A binder for this site on phospholipase A2 from Lysobacter sp. cf310 faces a mixed chemical problem. Aromatic and aliphatic side chains lie among carboxylates, amides and exposed loop backbone, so covering the greasy parts also takes water away from polar groups that then need new partners. All the structures and binding changes here come from computation, and none has been seen in an experiment.

The target: MCEALRQDVPEGCNVNAPPPVTMNGCGSAGTAGLVPDHLLAPHYVVYGPSTGTVDHTALVVAPFGAVFTSACNAHDACYGHWGADKATCDNSLRNDMVNGANSLIPSSELPRYSTYIQQQANWYSQGLQNPIVESFASNAAYQSAQKQGQCRAYRNLIDQYCN

The starting design, a 92-residue minibinder: MSEEELEELKEKIAEILSRVLGIPLDMAKVLFNVYADSFGLNFSMRHKGKQASVRIKEYSPEKNAEGIKEVLEKLGLPEEKIKKIAEEVKKL

Structure prediction before any mutation:
């Protein structure tokens, strides 16, 4: 068992120092601005009625900080858990984003923001499951994370059967 | 297909692999995965340094058995074991 496990280790997997679970918030380092960790809402929702020439419908940063970071970290970890189902991970992201924002935003503010919380959660979750995004990006991200997760799982098997 | 159904399918196939291939269940679970995306159900397996994957568009006992059979053929398993695994998957 032990020798067979050591010989079967996936190519590129250093079982003695397997990669840690990746947790980079909602975007990768190069795309963090495209899928921000903070809530976006229309200017009129955040600032109220405005005077002047400001586009009242433009999305701006709501004043609650990075309310989605925990949900996005959980999604990254889900992709990195060997055997996790991609669609399950992507659907859990929606629910986790809503729950995370609801827990971090004052309850008195939630009625004003709830629509935009749900819209952004749906956008991220459905975006990851869009066939075009899957073909060019999110399947590759999932497979890469799964490969790292399998390496960690092989480390655990070696610990169990070789020691 | 529901999250529960997929997890059950994955566990059941891993149990069949463990028994027919004579490997521990926890090892079979590391070698084998099933996941869903917008293109269908994806079967993936590793065996003796080889990796293979197959996508099926529709889920059914018959289609699942066909997908598993194709994965195992790509991995070069003995035909007698492939047939046994596929027949058991078809009964799920």
């Amino acid at each position: 068992m032990c020798e067979a496990l050591r010989q079967d280790v996936p190519e590129g997997c250093n079982v003695n120092a397997p990669p840690p679970v990746t947790m980079n918030g909602c975007g990768s380092a190069g795309t963090a601005g495209l899928v921000p960790d903070h809530l976006l809402a229309p200017h009129y929702v955040v600032y109220g009625p405005s005077t002047g020439t400001v586009d009242h419908t433009a999305l701006v940063v709501a004043p609650f900080g990075a309310v989605f970071t925990s949900a996005c970290n959980a999604h990254d970890a889900c992709y990195g858990h060997w055997g996790a189902d991609k669609a399950t991970c992507d659907n859990s992201l929606r629910n986790d984003m809503v729950n995370g924002a609801n827990s971090l935003i004052p309850s008195s503010e939630l009625p004003r923001y709830s629509t935009y919380i749900q819209q952004q959660a749906n956008w991220y979750s459905q975006g990851l499951q869009n066939p075009i995004v899957e073909s060019f990006a999110s399947n590759a991200a999932y497979q890469s994370a799964q490969k790292q997760g399998q390496c960690r799982a092989y480390r655990n098997l070696i610990d169990q059967y070789c020691n | 297909m529901s999250e529960e159904e997929l997890e059950e399918l994955k566990e059941k196939i891993a149990e069949i692999l463990s028994r027919v291939l004579g490997i521990p269940l926890d090892m079979a679970k590391v070698l084998f995965n099933v996941y869903a995306d917008s293109f269908g159900l994806n079967f993936s397996m590793r065996h003796k340094g080889k990796q293979a994957s197959v996508r099926i568009k529709e889920y059914s006992p018959e289609k699942n058995a066909e997908g598993i059979k194709e994965v195992l053929e790509k991995l070069g398993l003995p035909e007698e074991k492939i047939k046994k695994i596929a027949e058991e998957v078809k009964k799920l």

Each variant is built on the best design so far, called the template, and compared with it. Edits carry forward only when a variant becomes the new template.

What does N33D/Y35S do in the binder's first strand? It is predicted to impair binding severely, with no reliable pose for the complex. In the template, Asn33 hydrogen-bonds to the target's Tyr142 and Gln146, while Tyr35 rests against that same tyrosine. Adding a charge while removing a neighbouring ring may undermine the whole patch.

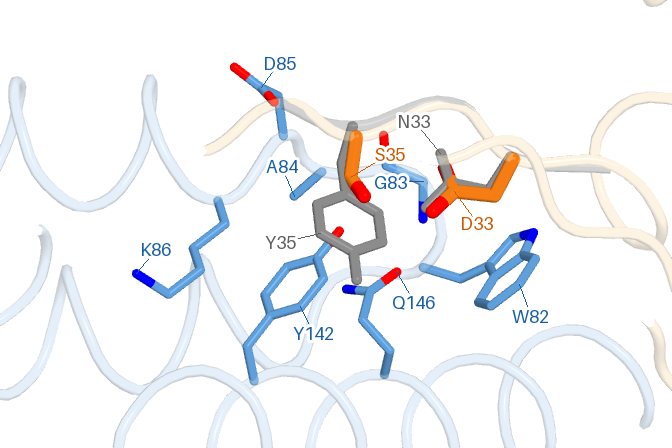
N33D/Y35S is overlaid on the template's pose near target Trp82, Tyr142 and Gln146, with old side chains gray, new ones orange and target residues blue. Dashes in these pictures mark polar contacts in a single prediction; the text counts only contacts that most of the models share.

How does Y35T/D37E fare on the same strand? The pair is predicted to impair binding. Threonine loses tyrosine's contacts with target Tyr142 and Gln143, and glutamate loses aspartate's hydrogen bond to target Asn139. Neither finds a lasting replacement, and although contacts appear elsewhere, the binder's second helix also sheds hydrogen bonds.

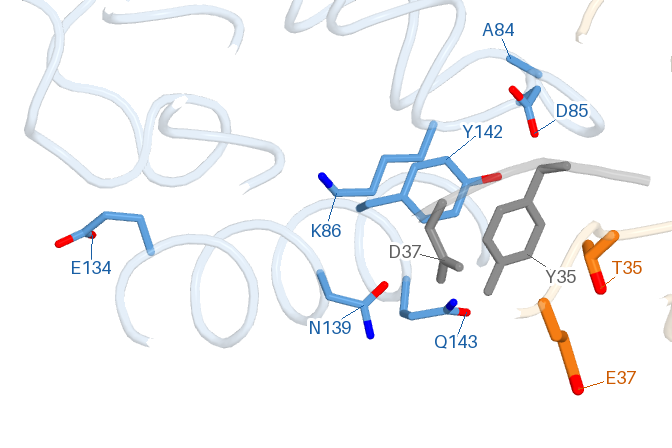
Y35T/D37E is shown with target Asn139, Tyr142 and Gln143.

What about D26L/S38K, in the second helix and a loop? Binding is predicted to be greatly impaired, and the binder cannot be placed with confidence. Its Asp26 normally hydrogen-bonds to target Gln160 and Tyr161, which leucine's side chain cannot do. Its Ser38 bonds to target Glu134, where lysine may be too long despite the complementary charge.

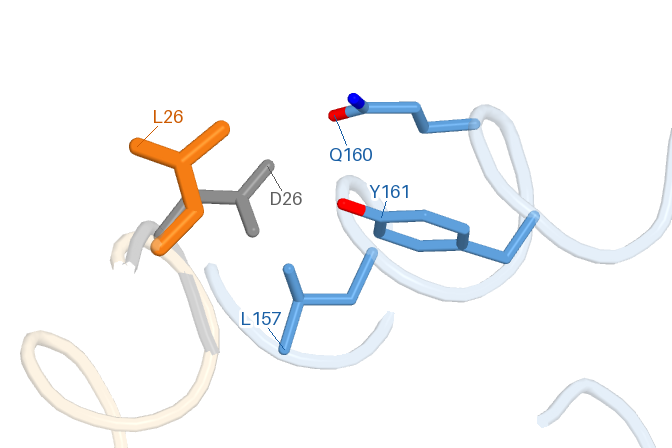
D26L is overlaid on the template's pose beside target Leu157, Gln160 and Tyr161.

What happens with N33D/S38P? This variant is predicted to impair binding sharply and has no dependable pose. Aspartate lacks the donor group that asparagine offers near target Tyr142 and Gln146. Proline has neither serine's hydroxyl nor a backbone NH to offer target Glu134. Either loss could be responsible.

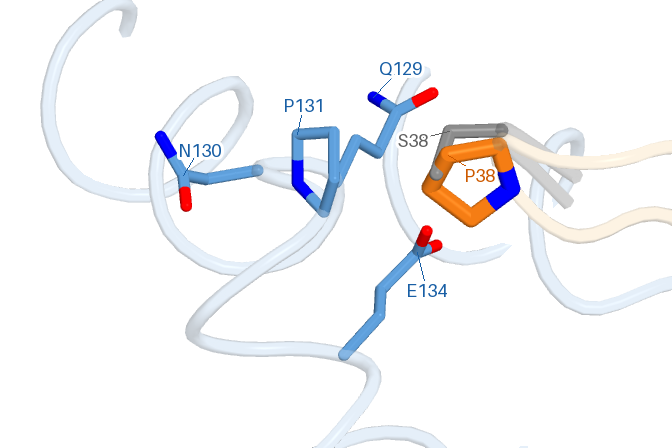
S38P is overlaid on the template's pose near target Pro131 and Glu134.

How do the larger side chains of Y35W/D37E suit the first strand? They are predicted to impair binding. Tryptophan still lies against target Tyr142 but gives up the hydrogen bond to Gln143, while glutamate only grazes target Asn139. Both variants containing D37E lose the Asn139 bond, suggesting that the shorter acid fits better.

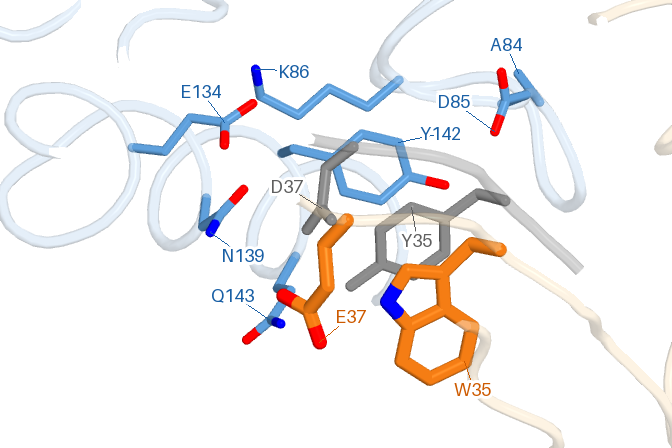
Y35W/D37E appears beside target Glu134, Asn139, Tyr142 and Gln143.

What follows from F39L/H47E, in a loop and the second strand? A large impairment of binding is predicted, leaving the pose uncertain. The template's Phe39 sits on target Pro131, and its His47 brushes target Asp8. Leucine may cover proline less well than a flat ring does, and glutamate may repel the aspartate.

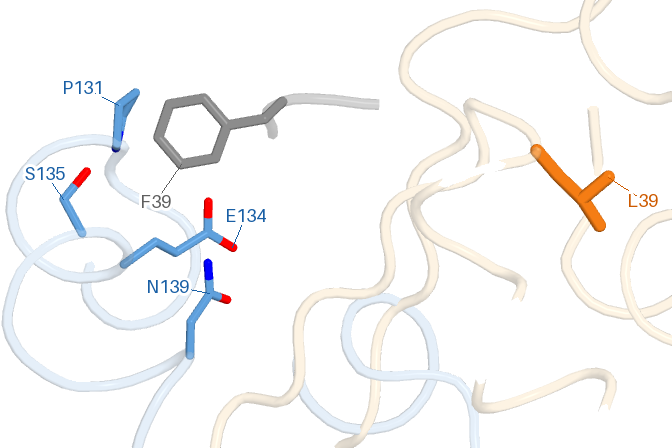
F39L is overlaid on the template's pose near target Pro131 and Ser135.

And the chemically conservative F39Y/R46K? It is predicted to impair binding heavily, with no trustworthy pose. Arg46, in the binder's second strand, forms a salt bridge with target Asp8 and hydrogen-bonds to the backbone of Asp8 and Val9. Lysine may not reproduce that spread of donors, though the new hydroxyl near target Pro131 could also matter.

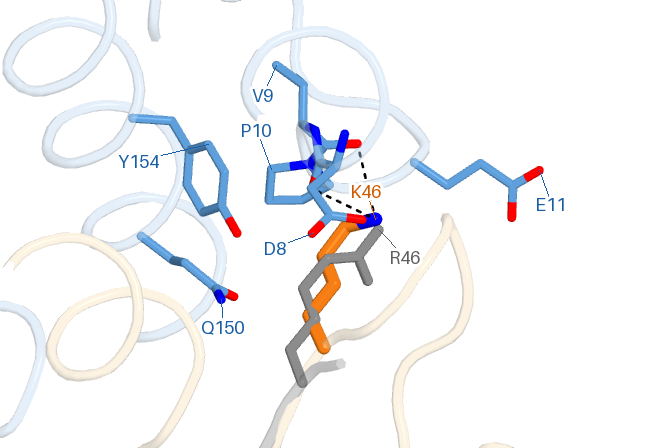
R46K is shown with target Asp8, Val9, Pro10 and Tyr154.

Where does E3L/D26E, with an edit in each of the first two helices, lead? It is predicted to impair binding. Leucine touches target Thr88 just as the original residue does. Glu26, however, loses aspartate's hydrogen bonds to target Gln160 and Tyr161, suggesting that keeping the charge is not enough when the reach changes.

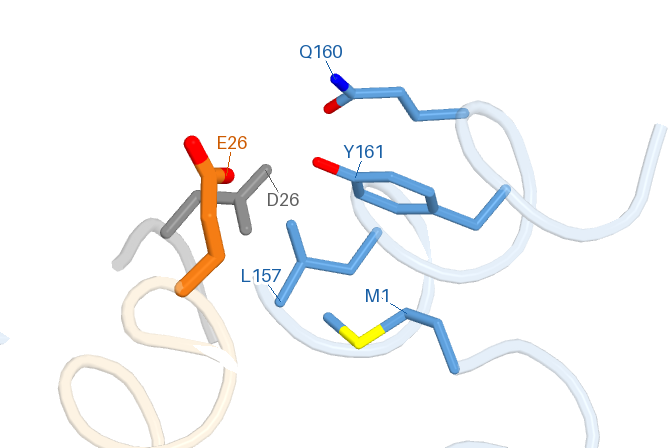
D26E appears with target Met1, Leu157, Gln160 and Tyr161.

What does M27Y/L31K do in the second helix? It is predicted to improve binding and becomes the template. Where methionine contacts only target Met1, tyrosine also reaches Leu5, Tyr154 and Leu157 and hydrogen-bonds to Asp8. Lys31 replaces a scarcely engaged leucine and forms a salt bridge with target Asp8, while binder Arg46 loses its own. Both edits plausibly suit this greasy patch with an acidic edge.

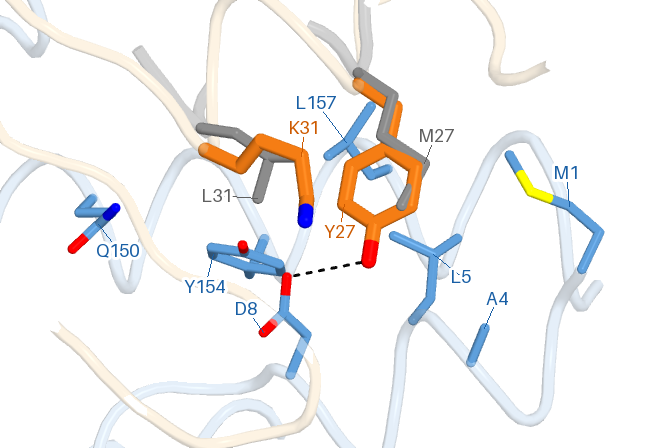
M27Y/L31K is shown among target Met1, Leu5, Asp8, Tyr154 and Leu157.

What if the ring moves along that helix, as in Y27L/K31Y? Binding is predicted to be drastically impaired, and no convincing pose emerges. Leucine cannot supply tyrosine's hydrogen bond to target Asp8, and tyrosine cannot supply lysine's charge, so the acid probably loses both partners at once.

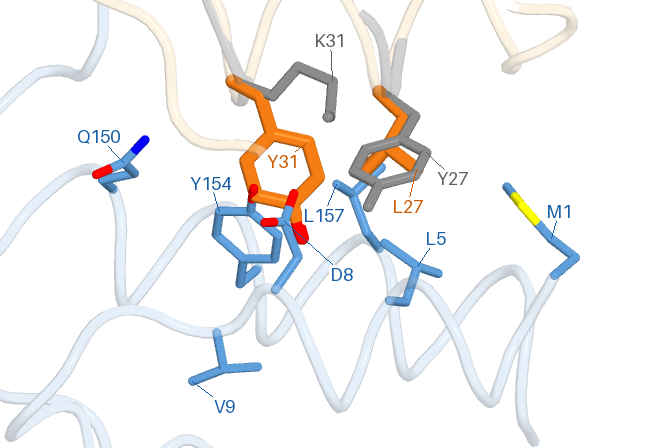
Y27L/K31Y is overlaid on the template's pose near target Leu5, Asp8 and Tyr154.

How does K10Y/V30I compare? The variant is predicted to impair binding. Lys10, in the binder's first helix, hydrogen-bonds to the backbone of target Gly83, which tyrosine merely skims. Isoleucine retains valine's contacts and adds packing against target Trp82, so the lost lysine bond is the more visible explanation.

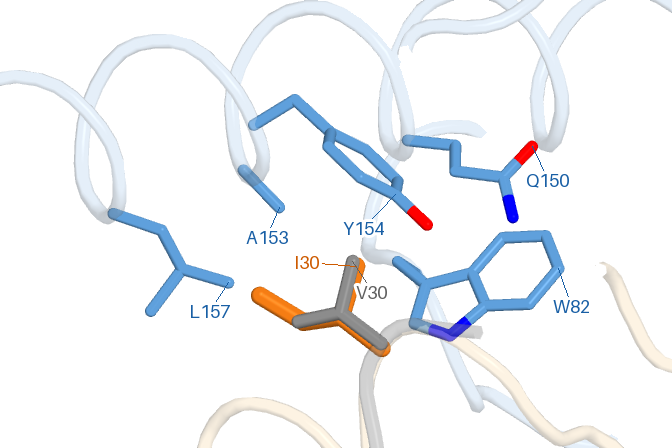
V30I appears among target Trp82, Ala153, Tyr154 and Leu157.

What comes of K29Y/V30L in the second helix? These edits are predicted to impair binding. Both positions keep their backbone hydrogen bonds, and leucine adds contact with target Trp82, but binder Asp26 loses its bond to target Gln160. Extra bulk may shift the helix, although neither enlargement of Val30 is tested alone.

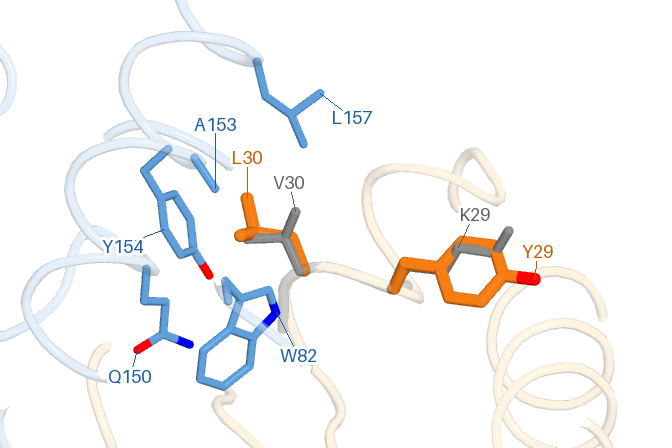
K29Y/V30L is shown with target Trp82, Gln150, Ala153 and Tyr154.

What is the effect of K31R/Q51L? Impaired binding is predicted. Arginine preserves the salt bridge to target Asp8, and leucine, in the third strand, gives up only a faint touch on target Gln150. Binder Arg46, however, loses its bonds to the target backbone, perhaps because two arginines crowd the same spot.

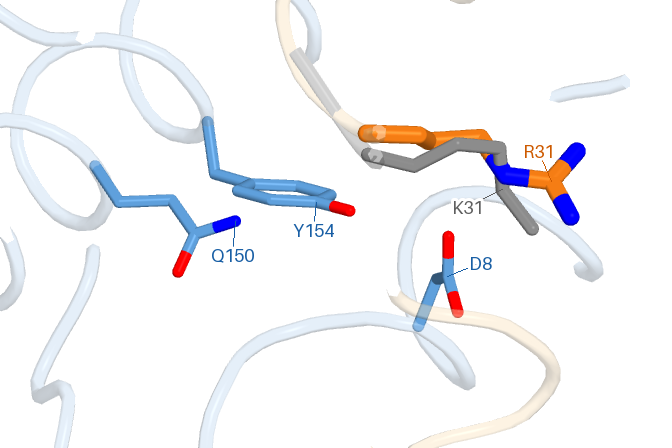
K31R appears beside target Asp8, Gln150 and Tyr154.

What happens when two lysines become isoleucines in K10I/K48I? The exchange is predicted to impair binding. Binder loop position 48 keeps its backbone bond to target Asp8, and binder Arg46 regains its salt bridge. Ile10 cannot bond to target Gly83 as lysine does, echoing the loss with tyrosine there.

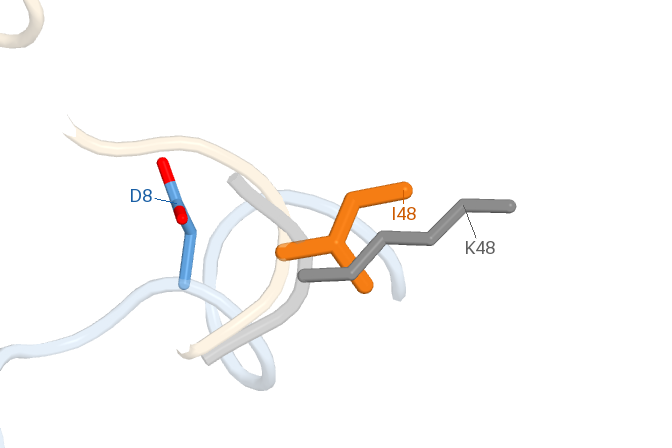
K48I is shown next to target Asp8.

How does Y35W/Q51E turn out? It is predicted to improve binding, and both edits enter the template. Tryptophan trades tyrosine's hydrogen bond for broader packing across target Lys86, Asn139, Tyr142 and Gln143. Glu51 only grazes target Lys147, though their opposite charges may help. The earlier Y35W variant has a different template and includes D37E, so the ring's value may depend on its neighbours.

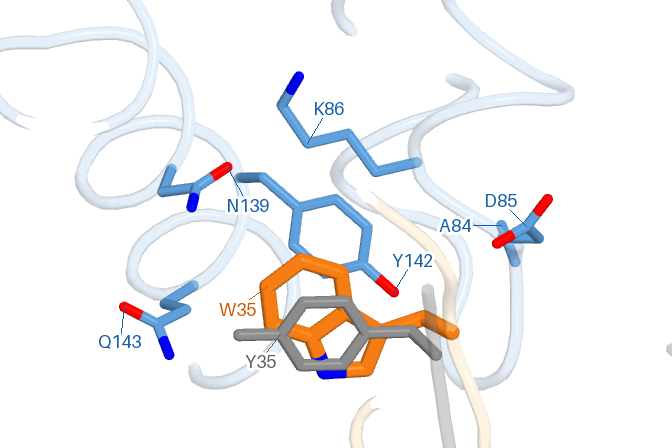
Y35W appears among target Lys86, Asn139, Tyr142 and Gln143.

What does E3K/A36T bring? Binding is predicted to improve, making this the new template. In the first strand, threonine keeps alanine's backbone bonds to target Asp85 and Ala87 and adds a side-chain hydrogen bond to Asp85. Lys3 still rests on target Thr88. The added hydroxyl is an appealing explanation, but the charge reversal may contribute too.

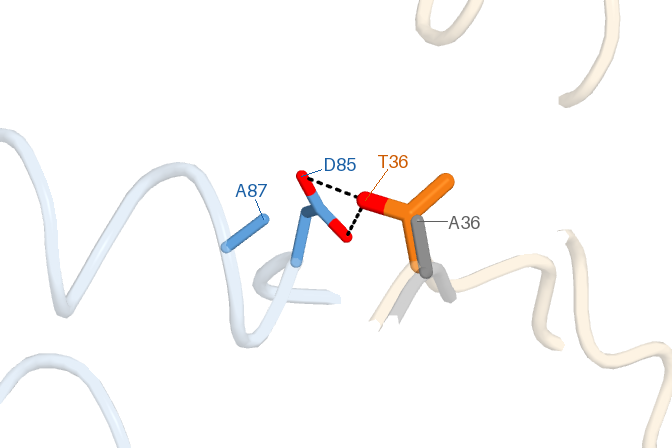
A36T is shown with target Asp85 and Ala87.

How does the second helix respond to the smaller residues of D26G/K31A? The pair is predicted to impair binding. Glycine drops the hydrogen bonds to target Gln160 and Tyr161 and may loosen the helix, while alanine drops the salt bridge to target Asp8. Binder Arg46 recovers its bridge, apparently without making up the difference.

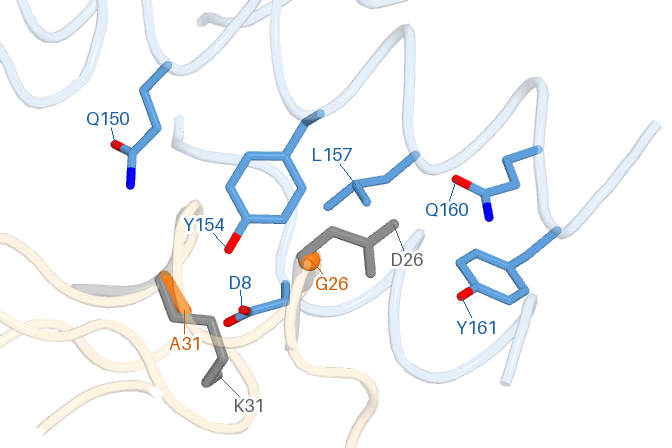
D26G/K31A appears with target Asp8, Leu157, Gln160 and Tyr161.

And V30D/G49H? It is predicted to impair binding profoundly, with no credible pose. The template's Val30 nestles against target Ala153, Tyr154 and Leu157, probably a costly place to bury a carboxylate. Its Gly49 bonds through the backbone to target Asp8, in a loop whose shape histidine might disturb.

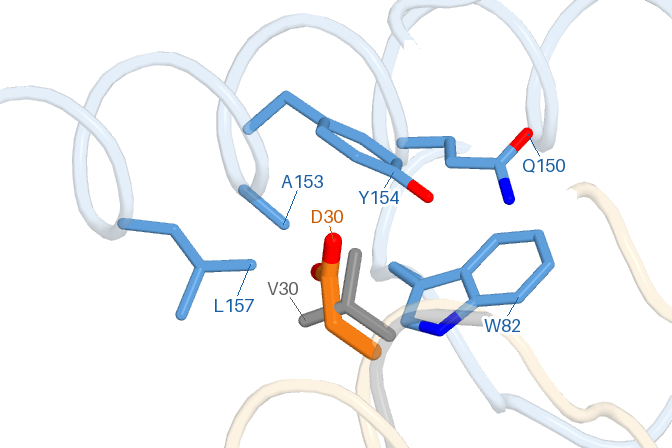
V30D is overlaid on the template's pose among target Trp82, Ala153, Tyr154 and Leu157.

The best design overall carries E3K/M27Y/L31K/Y35W/A36T/Q51E, which together are predicted to improve binding greatly over the start, with a confidently modelled interface.

Its sequence: MSKEELEELKEKIAEILSRVLGIPLDYAKVKFNVWTDSFGLNFSMRHKGKEASVRIKEYSPEKNAEGIKEVLEKLGLPEEKIKKIAEEVKKL

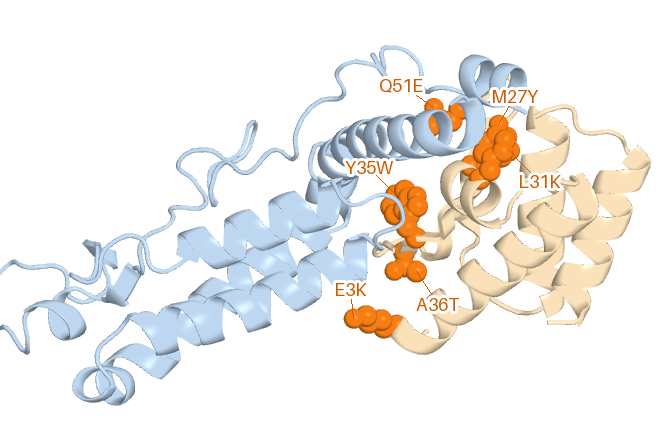
The whole final complex shows the target in pale blue and the binder in pale orange, with side chains that differ from the start as orange spheres.

For this target, the predictions favor hydrophobic packing bordered by polar groups of the proper reach. On the binder's second helix, that means tyrosine at 27 and a compact valine at 30 against target Tyr154 and Leu157, with a short aspartate at 26 for target Gln160 and Tyr161. Around target Asp8, they favor lysine at 31 for the charge and arginine at 46 for the backbone.

Along the binder's first strand and the following loop, the preferred set is an amide at 33, a large aromatic at 35, small hydroxyls at 36 and 38, aspartate at 37 and phenylalanine at 39. Lysine at 10 supplies a donor for target Gly83. Because the edits come in pairs, each preference is an inference. Together, the predictions argue against adding acids at 30 or 33, lengthening those at 26 or 37, shrinking the aromatics, or stripping target Asp8 of its partners.